Student: A phenylalanine juts from a helix at the site on our target, a bacterial polymerase beta nucleotidyltransferase domain-containing protein.

The target sequence is: MIDLIADNKEKLTKLCEKYDIQSMYVFGSASTDQLYESSDVDILISFKEIPIERYTDNYFLLHEELERLFGRKVDLITERSLTNPYFIRSVEKTKQLLYAA

The starting nanobody is: EVQLVESGGGLVQPGGSLTLSCAASGFSISNSESAWYRQAPGKKRELVAGIMSGGFTSYMDSVKGRFTISRDNAKNSVYLQMNSLRAEDTAVYYCATEYRSLSSSGYYKRRALWGQGTLVTVSS

Predicted complex (target, then binder):
């Protein structure tokens, strides 16, 4: 259901504010109706400029809350961890914006 | 199947020591970020200690000098050595670690895994 993301938009926005998110995207099969087939949700984020020790707390807690929100497994990937140029291009072609600060 | 299992909790007197263990199975914790959290009744879960992929450690202020996080890659485990325990350290302690797996598309999928928790009670 495409509405899974739309139905949770307000809660998603609050999570992004709480955990210092600069941007959040969904990509891959999660940006299509194939999400309804128990597919993992692939999420790409960037954090605002924050002290490095806060990244640990924000990453682990955000991941848990996203799985709770979507009711399924989430792969939570940061932009700084993307290094493969062919994968970066693939993500750019499928990503859809969920939140921007 | 990937999982994290905490152990080592129990009842201890103030000033005592405990070692918490977090064993990973189904994946390697090498080069992964790991952390210990705790949650006391009626409180929110809080970060106690973290260890980054390069081995750098961090601690919440109230545990600095008393707690030590470590990683043993050969045993695929993360530890929390807790010394000079106080009543306010009473909580359920949770291990969290980054899990990475190579996707068929050539990128690393990343997710956080959490253990079930182990109870530490500091009481006379």
């Amino acid at each position: 259901m495409i509405d899974l993301i739309a139905d949770n938009k307000e809660k998603l926005t609050k999570l992004c504010e709480k955990y210092d998110i600069q941007s959040m995207y969904v990509f891959g099969s999660a940006s299509t109706d194939q999400l309804y087939e128990s597919s993992d949700v692939d999420i790409l984020i960037s954090f605002k400029e924050i002290p490095i020790e806060r990244y640990t707390d924000n990453y682990f807690l955000l991941h848990e809350e996203l799985e709770r929100l979507f009711g399924r497994k989430v792969d939570l990937i940061t932009e700084r961890s993307l290094t493969n140029p062919y994968f970066i291009r693939s993500v750019e072609k499928t990503k859809q914006l969920l939140y921007a600060a | 199947e990937v999982q994290l299992v905490e152990s080592g909790g129990g009842l201890v007197q103030p000033g005592g020591s405990l070692t918490l263990s977090c064993a990973a199975s189904g994946f390697s914790i090498s080069n992964s970020e790991s952390a210990w959290y705790r949650q006391a009744p009626g409180k929110k879960r809080e970060l106690v200690a973290g260890i980054m992929s390069g081995g750098f450690t961090s601690y919440m202020d109230s545990v600095k000098g008393r707690f030590t996080i470590s990683r043993d890659n050969a045993k695929n485990s993360v530890y929390l050595q807790m010394n000079s325990l106080r009543a306010e350290d009473t909580a359920v302690y949770y291990c969290a670690t980054e899990y990475r797996s190579l996707s068929s598309s050539g990128y690393y999928k990343r997710r956080a895994l959490w253990g079930q928790g182990t109870l530490v009670t500091v009481s006379s």

What surrounds that ring?

Tutor: That is target F60, numbering sequentially along each chain rather than by an antibody scheme. Binder E33, A35, Y37, A96, A112 and W114 surround it, while CDR3 pairs its backbone with a target strand at L76. All structures and effects here are a model's predictions, plausible but unmeasured. Each variant mutates the incumbent, the best binder so far.

Student: Would R111Y in CDR3 be a gain or a loss for binding?

Tutor: A large predicted gain, making it the incumbent. Arginine forms salt bridges with target D40 and D75. Tyrosine hydrogen-bonds to target D40 and lies against K73, V74 and D75, while binder Y99 gains a hydrogen bond to target K73. Covering this stretch apparently matters more than pairing charges.

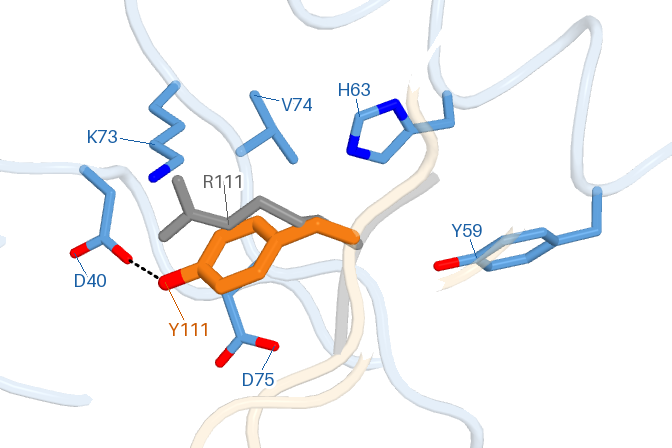
R111Y, with the old side chain gray, the new one orange, and target residues including D40, K73, V74 and D75 blue. The close-ups each come from a single predicted structure, whose polar contacts are dashed; the discussion ignores those that don't recur across predictions.

Student: Should Y111R+A112L raise or lower binding?

Tutor: Lower it sharply, the model predicts. Arginine pairs with target D40 but gives up tyrosine's packing. Leucine extends alanine's contacts with target F60 and H63 to E64, and binder E33 loses target T56. The reversion alone could explain the drop.

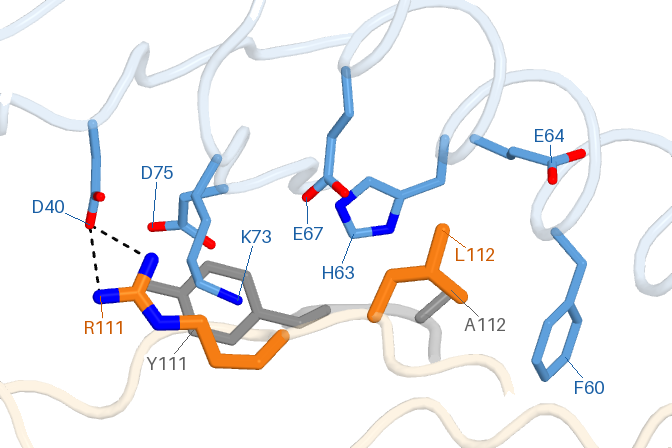
Y111R+A112L near target D40, F60, H63 and E64.

Student: Is R110H predicted to be the better binder?

Tutor: No, predicted comparable, so the incumbent stays. This CDR3 residue trades contact with target Y59 for I77, but keeps its backbone hydrogen bonds to target D75 and L76, which may be its main contribution.

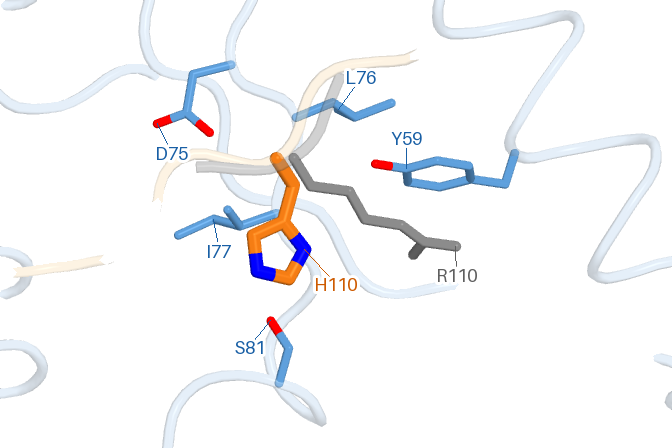
R110H beside target Y59, D75, L76 and I77.

Student: Is complex formation favoured or disfavoured by E98W in CDR3?

Tutor: Strongly disfavoured, by prediction. Glutamate only grazes target F60, and the tryptophan variant cannot be placed reliably. The large ring may lack room, but there are no dependable contacts to confirm that.

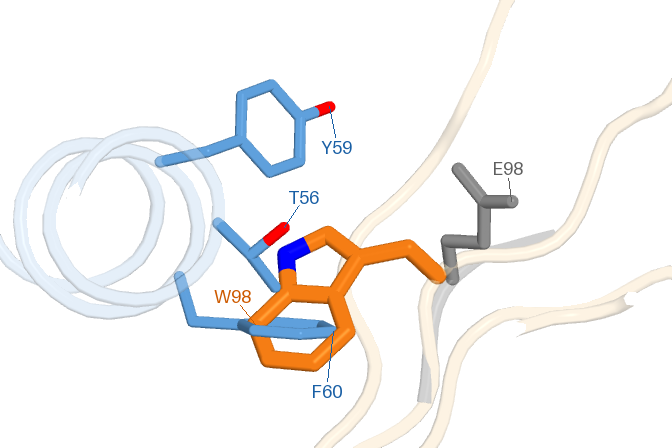
E98W overlaid on the incumbent's pose, near target T56, Y59 and F60.

Student: Would Y107V be a gain or a loss?

Tutor: A large predicted loss. This CDR3 tyrosine rests against target F27, D75, I77 and F87 and hydrogen-bonds to D42 and D75. Valine retains only target F87, probably being too short to span this largely hydrophobic patch.

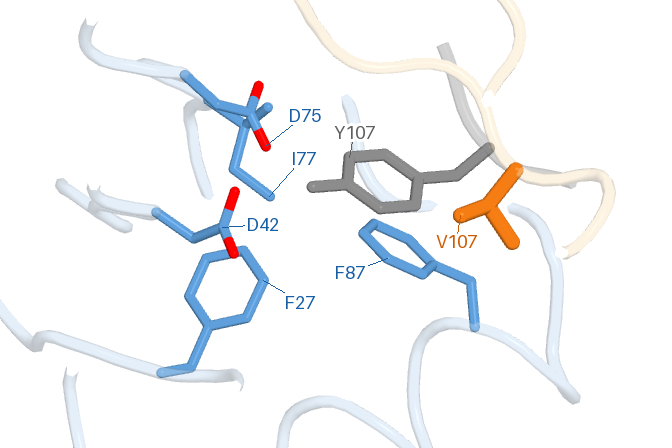
Y107V among target F27, D42, D75, I77 and F87.

Student: Would you expect A112P to raise or lower binding?

Tutor: Lower it greatly, most likely. Binder A112 nestles against target F60 and H63, whereas proline yields no trustworthy modelled complex. Its ring removes a backbone NH and restricts the chain, which could distort the end of CDR3.

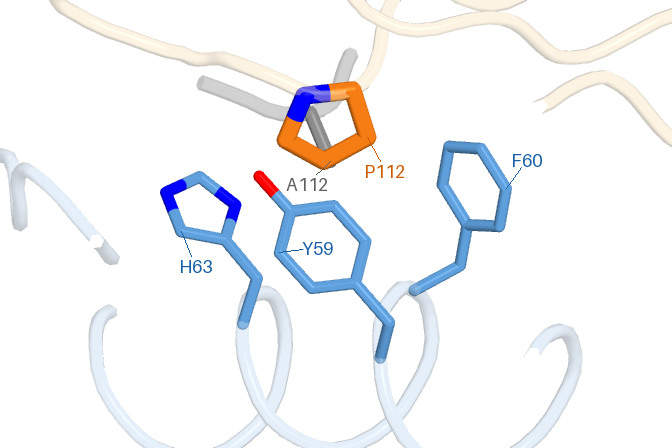
A112P beside target Y59, F60 and H63.

Student: Is Y107I+Y111T predicted to bind better?

Tutor: No, predicted far worse. Both tyrosines give way to smaller, branched residues, and the binding geometry becomes uncertain. Lost coverage of target I77 and F87, and of target K73 through D75, is plausible, but the two effects cannot be separated.

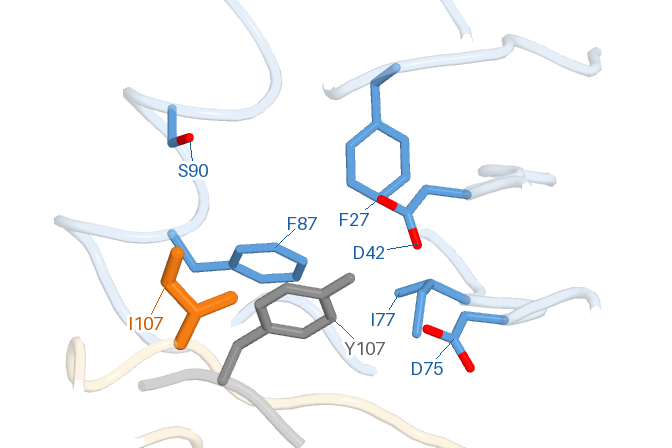
Y107I near target F27, D75, I77 and F87.

Student: Does A96G favour or disfavour the complex?

Tutor: It strongly disfavours it in the model. At the base of CDR3, alanine touches target F60; with glycine, no reliable arrangement emerges. Removing the methyl may leave a gap or loosen the backbone.

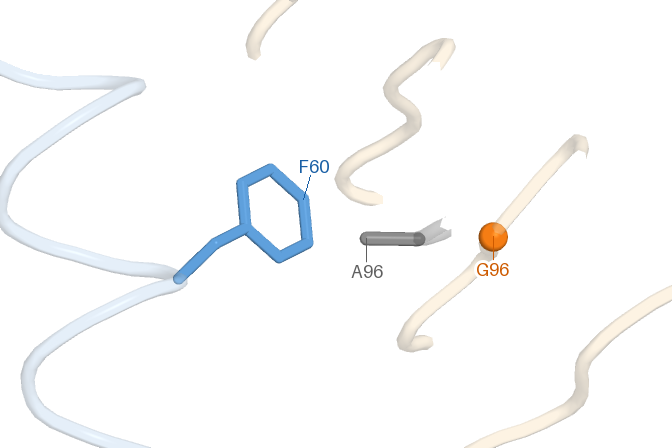
A96G beside target F60.

Student: Is Y111D+A112K a gain or a loss?

Tutor: A large predicted loss, with no dependable pose. Aspartate would put negative charge near target D40 and D75, and lysine might crowd alanine's spot against target F60 and H63. Either could be responsible.

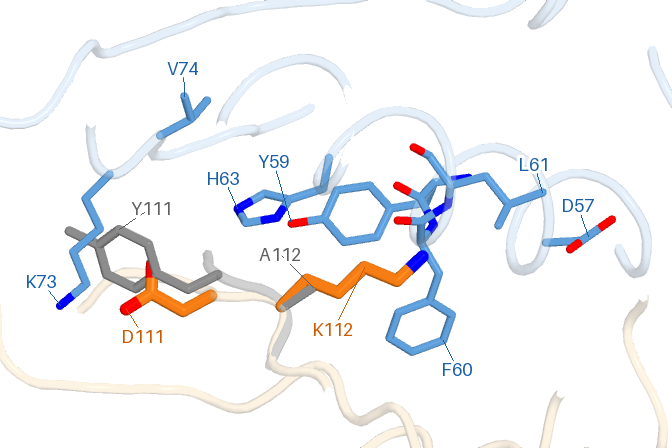
Y111D+A112K overlaid on the incumbent's pose, near target F60, H63, K73 and V74.

Student: Should Y107F raise or lower binding?

Tutor: Neither; predicted binding is about level, and the incumbent keeps tyrosine. Phenylalanine cannot make the hydrogen bonds to target D42 and D75, and settles against target Y86, F87 and S90. The aromatic ring seems more important than the hydroxyl.

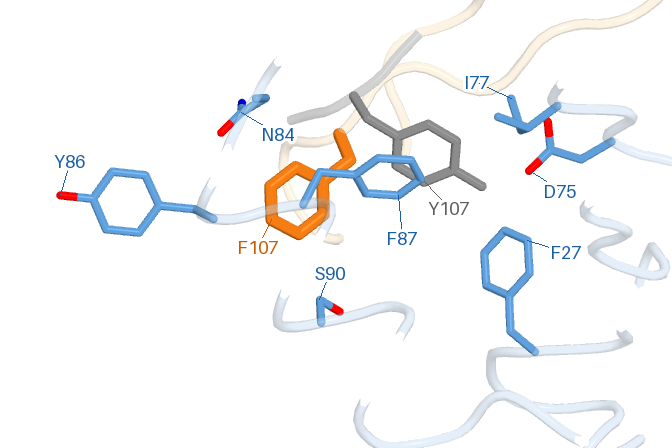
Y107F among target I77, Y86, F87 and S90.

Student: Is S105Y+Y111R predicted to be the better binder?

Tutor: No, predicted far worse. In CDR3, serine touches target F87, while its replacement finds no lasting partner. Arginine regains salt bridges to target D40 and D75, but binder Y99 loses its bond to target K73. With that reversion present, S105Y cannot be judged alone.

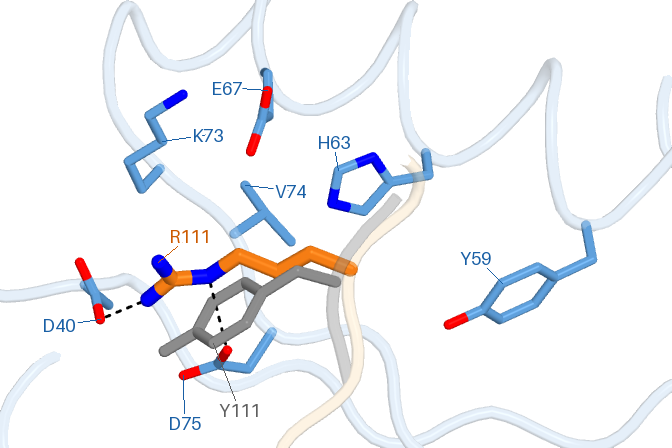
Y111R near target D40, H63, K73 and D75.

Student: Is complex formation favoured or disfavoured by K109T?

Tutor: Heavily disfavoured, the model suggests. This CDR3 lysine forms salt bridges with target D40 and D42 and leans on D75. The threonine variant has no convincing placement, perhaps because a short, neutral side chain cannot satisfy that acidic cluster.

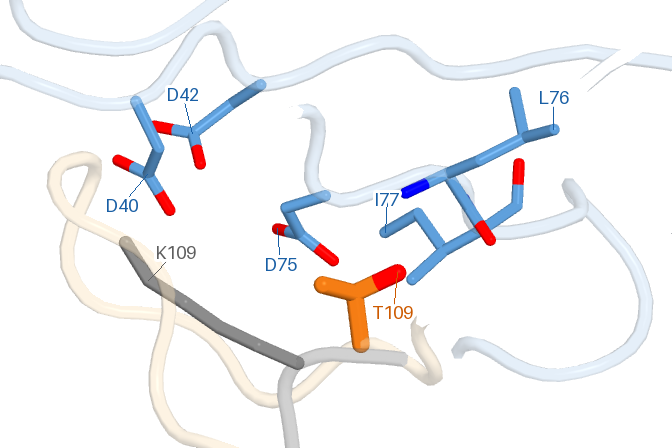
K109T overlaid on the incumbent's pose, near target D40, D42 and D75.

Student: Would K109L be a gain or a loss?

Tutor: A large predicted loss, again without a credible complex. Leucine offers hydrocarbon like lysine's stem but no charge. Together with threonine, it suggests that the target's aspartates need a positive partner here.

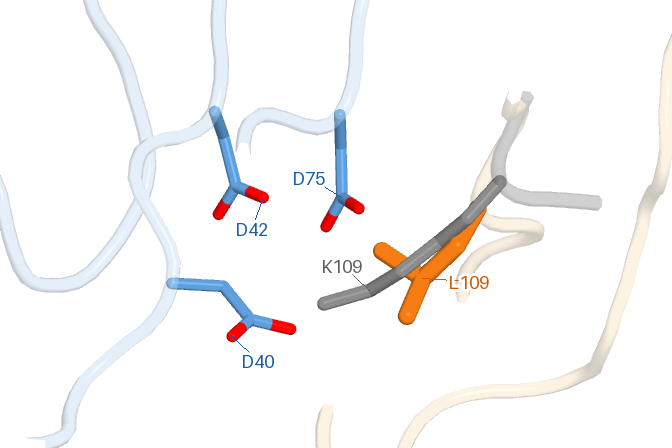
K109L beside target D40, D42 and D75.

Student: Would S28T+A112P be expected to raise or lower binding?

Tutor: Lower it steeply, by prediction, leaving the pose unresolved. Binder S28 in CDR1 has no consistent target contact. A112P, beside target F60 and H63, already does comparable damage alone, so this says little about S28T.

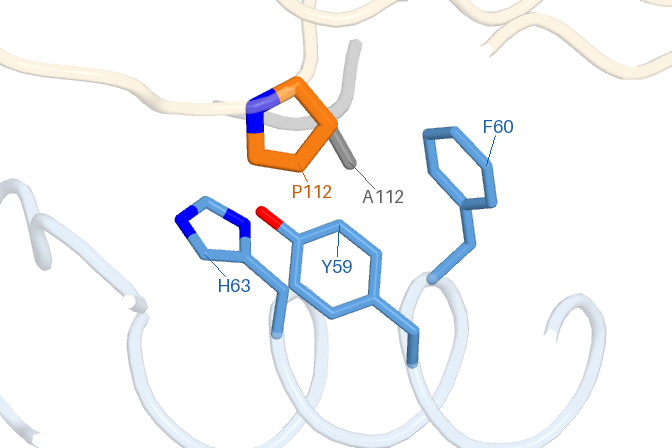
A112P near target Y59, F60 and H63.

Student: Is Y107N predicted to bind better?

Tutor: No, predicted far worse, and its contacts are uncertain. Asparagine can hydrogen-bond but has no ring to lay over target I77 and F87. That fits the pattern of only phenylalanine standing in for tyrosine.

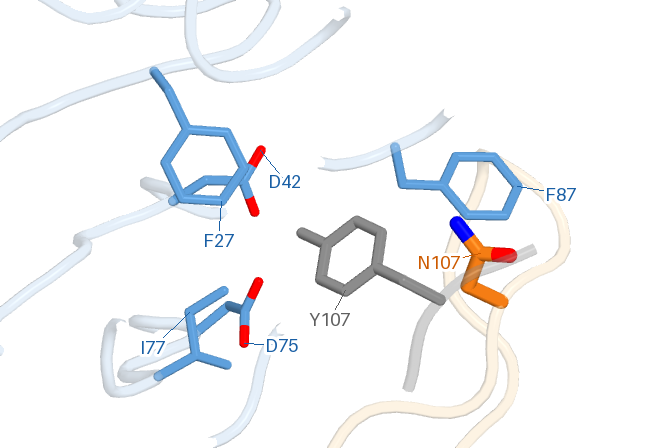
Y107N overlaid on the incumbent's pose, near target D42, D75, I77 and F87.

Student: Does A112T favour or disfavour the complex?

Tutor: The prediction strongly disfavours it and offers no secure placement. Even threonine's modest branch may be too bulky where alanine meets target F60 and H63. Every variant with a larger residue here fares poorly.

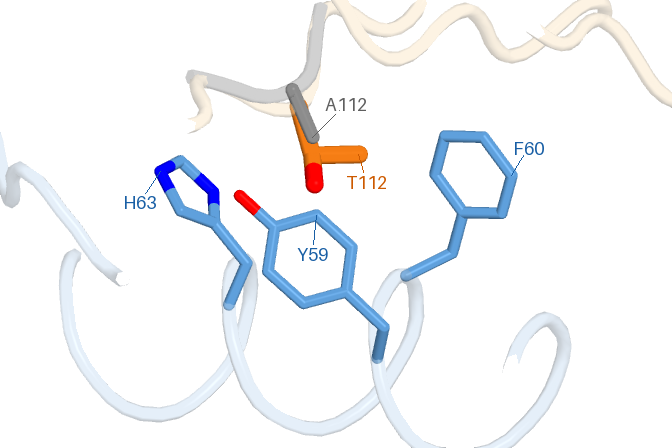
A112T overlaid on the incumbent's pose, beside target Y59, F60 and H63.

Student: Would R110Y be a gain or a loss?

Tutor: A large predicted loss, with no clear binding geometry. Arginine touches target Y59 and bonds through its backbone to target Y59, D75 and L76. Since histidine is tolerated, lost charge is an unlikely explanation. Tyrosine's bigger ring might disturb the backbone pairing, though the contacts cannot settle this.

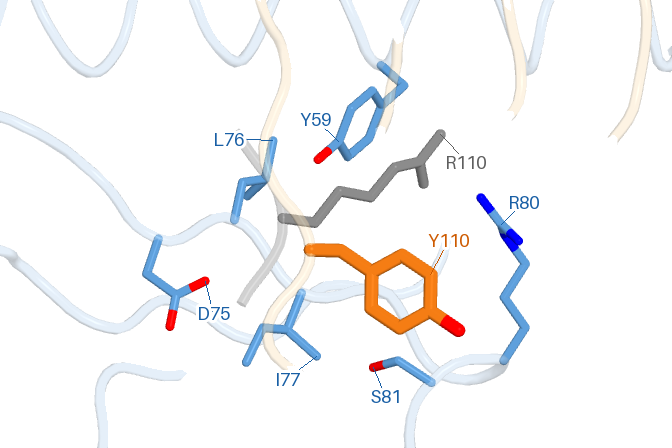
R110Y near target Y59, D75, L76 and I77.

Student: Should E33L in CDR1 raise or lower binding?

Tutor: Raise it, the model predicts, and it joins R111Y in the incumbent. Glutamate touches and hydrogen-bonds to target T56. Leucine surrenders that bond but contacts target Y55, T56, Y59 and F60. This aromatic helix face probably suits a hydrophobic side chain better than a partly buried charge.

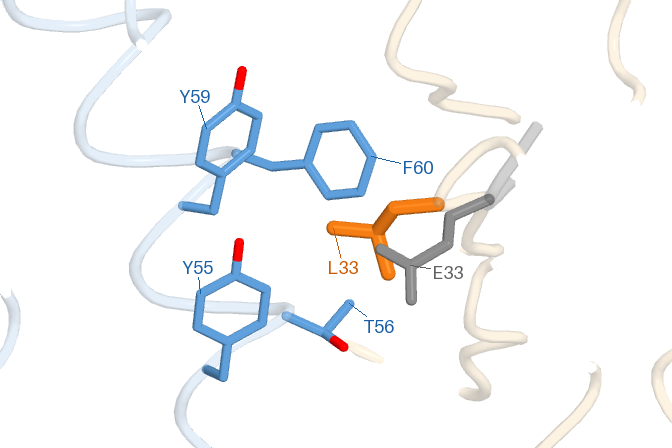
E33L against target Y55, T56, Y59 and F60.

Student: Is F56E+T57P in CDR2 predicted to be the better binder?

Tutor: Yes, predicted better, and both are kept. The local contacts do not explain it: binder position 56 touches target I52 before and after, and 57 has no regular partner. Elsewhere, binder L47 and M60 gain target E53 and binder E98 gains target Y59, while binder Y107 loses its hydrogen bonds and its contact with target F27. The nanobody may sit slightly differently, but neither mutation can take individual credit.

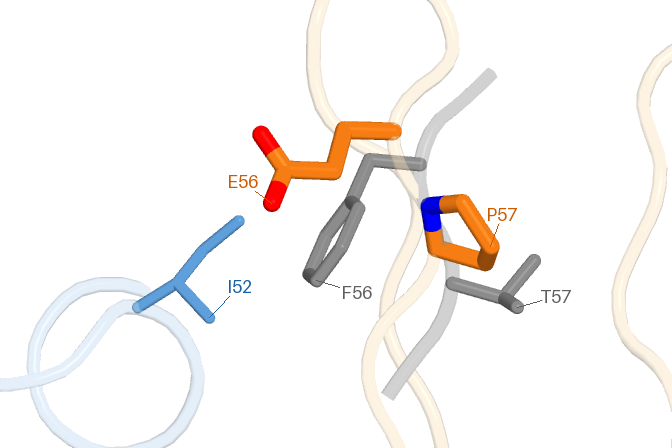
F56E+T57P beside target I52.

Student: Which design comes out best overall?

Tutor: R111Y+E33L+F56E+T57P, which has a confidently modelled interface and is predicted to bind far better than the start.

Its sequence is: EVQLVESGGGLVQPGGSLTLSCAASGFSISNSLSAWYRQAPGKKRELVAGIMSGGEPSYMDSVKGRFTISRDNAKNSVYLQMNSLRAEDTAVYYCATEYRSLSSSGYYKRYALWGQGTLVTVSS

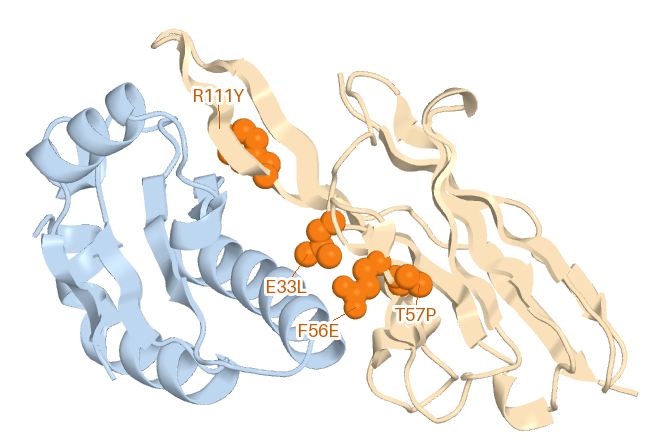
The final complex, with the target pale blue, the binder pale orange, and side chains differing from the start as orange spheres.

Student: So what does this target want from a binder?

Tutor: The predictions favour a close hydrophobic fit around target F60, with leucine at binder position 33 and alanines at 96 and 112. Framework Y37 and W114 also meet that ring, and R45 pairs with target E64, though no variant tests them.

Along the target strand and its neighbouring patch, they favour a CDR3 with an aromatic ring at 107, a positive lysine at 109 facing the aspartates, arginine or histidine at 110 with its backbone paired to target L76, and tyrosine at 111.

They argue against glycine at binder position 96, tryptophan at 98, smaller nonaromatic residues at 107, neutral ones at 109, tyrosine at 110, arginine at 111, and proline or added bulk at 112.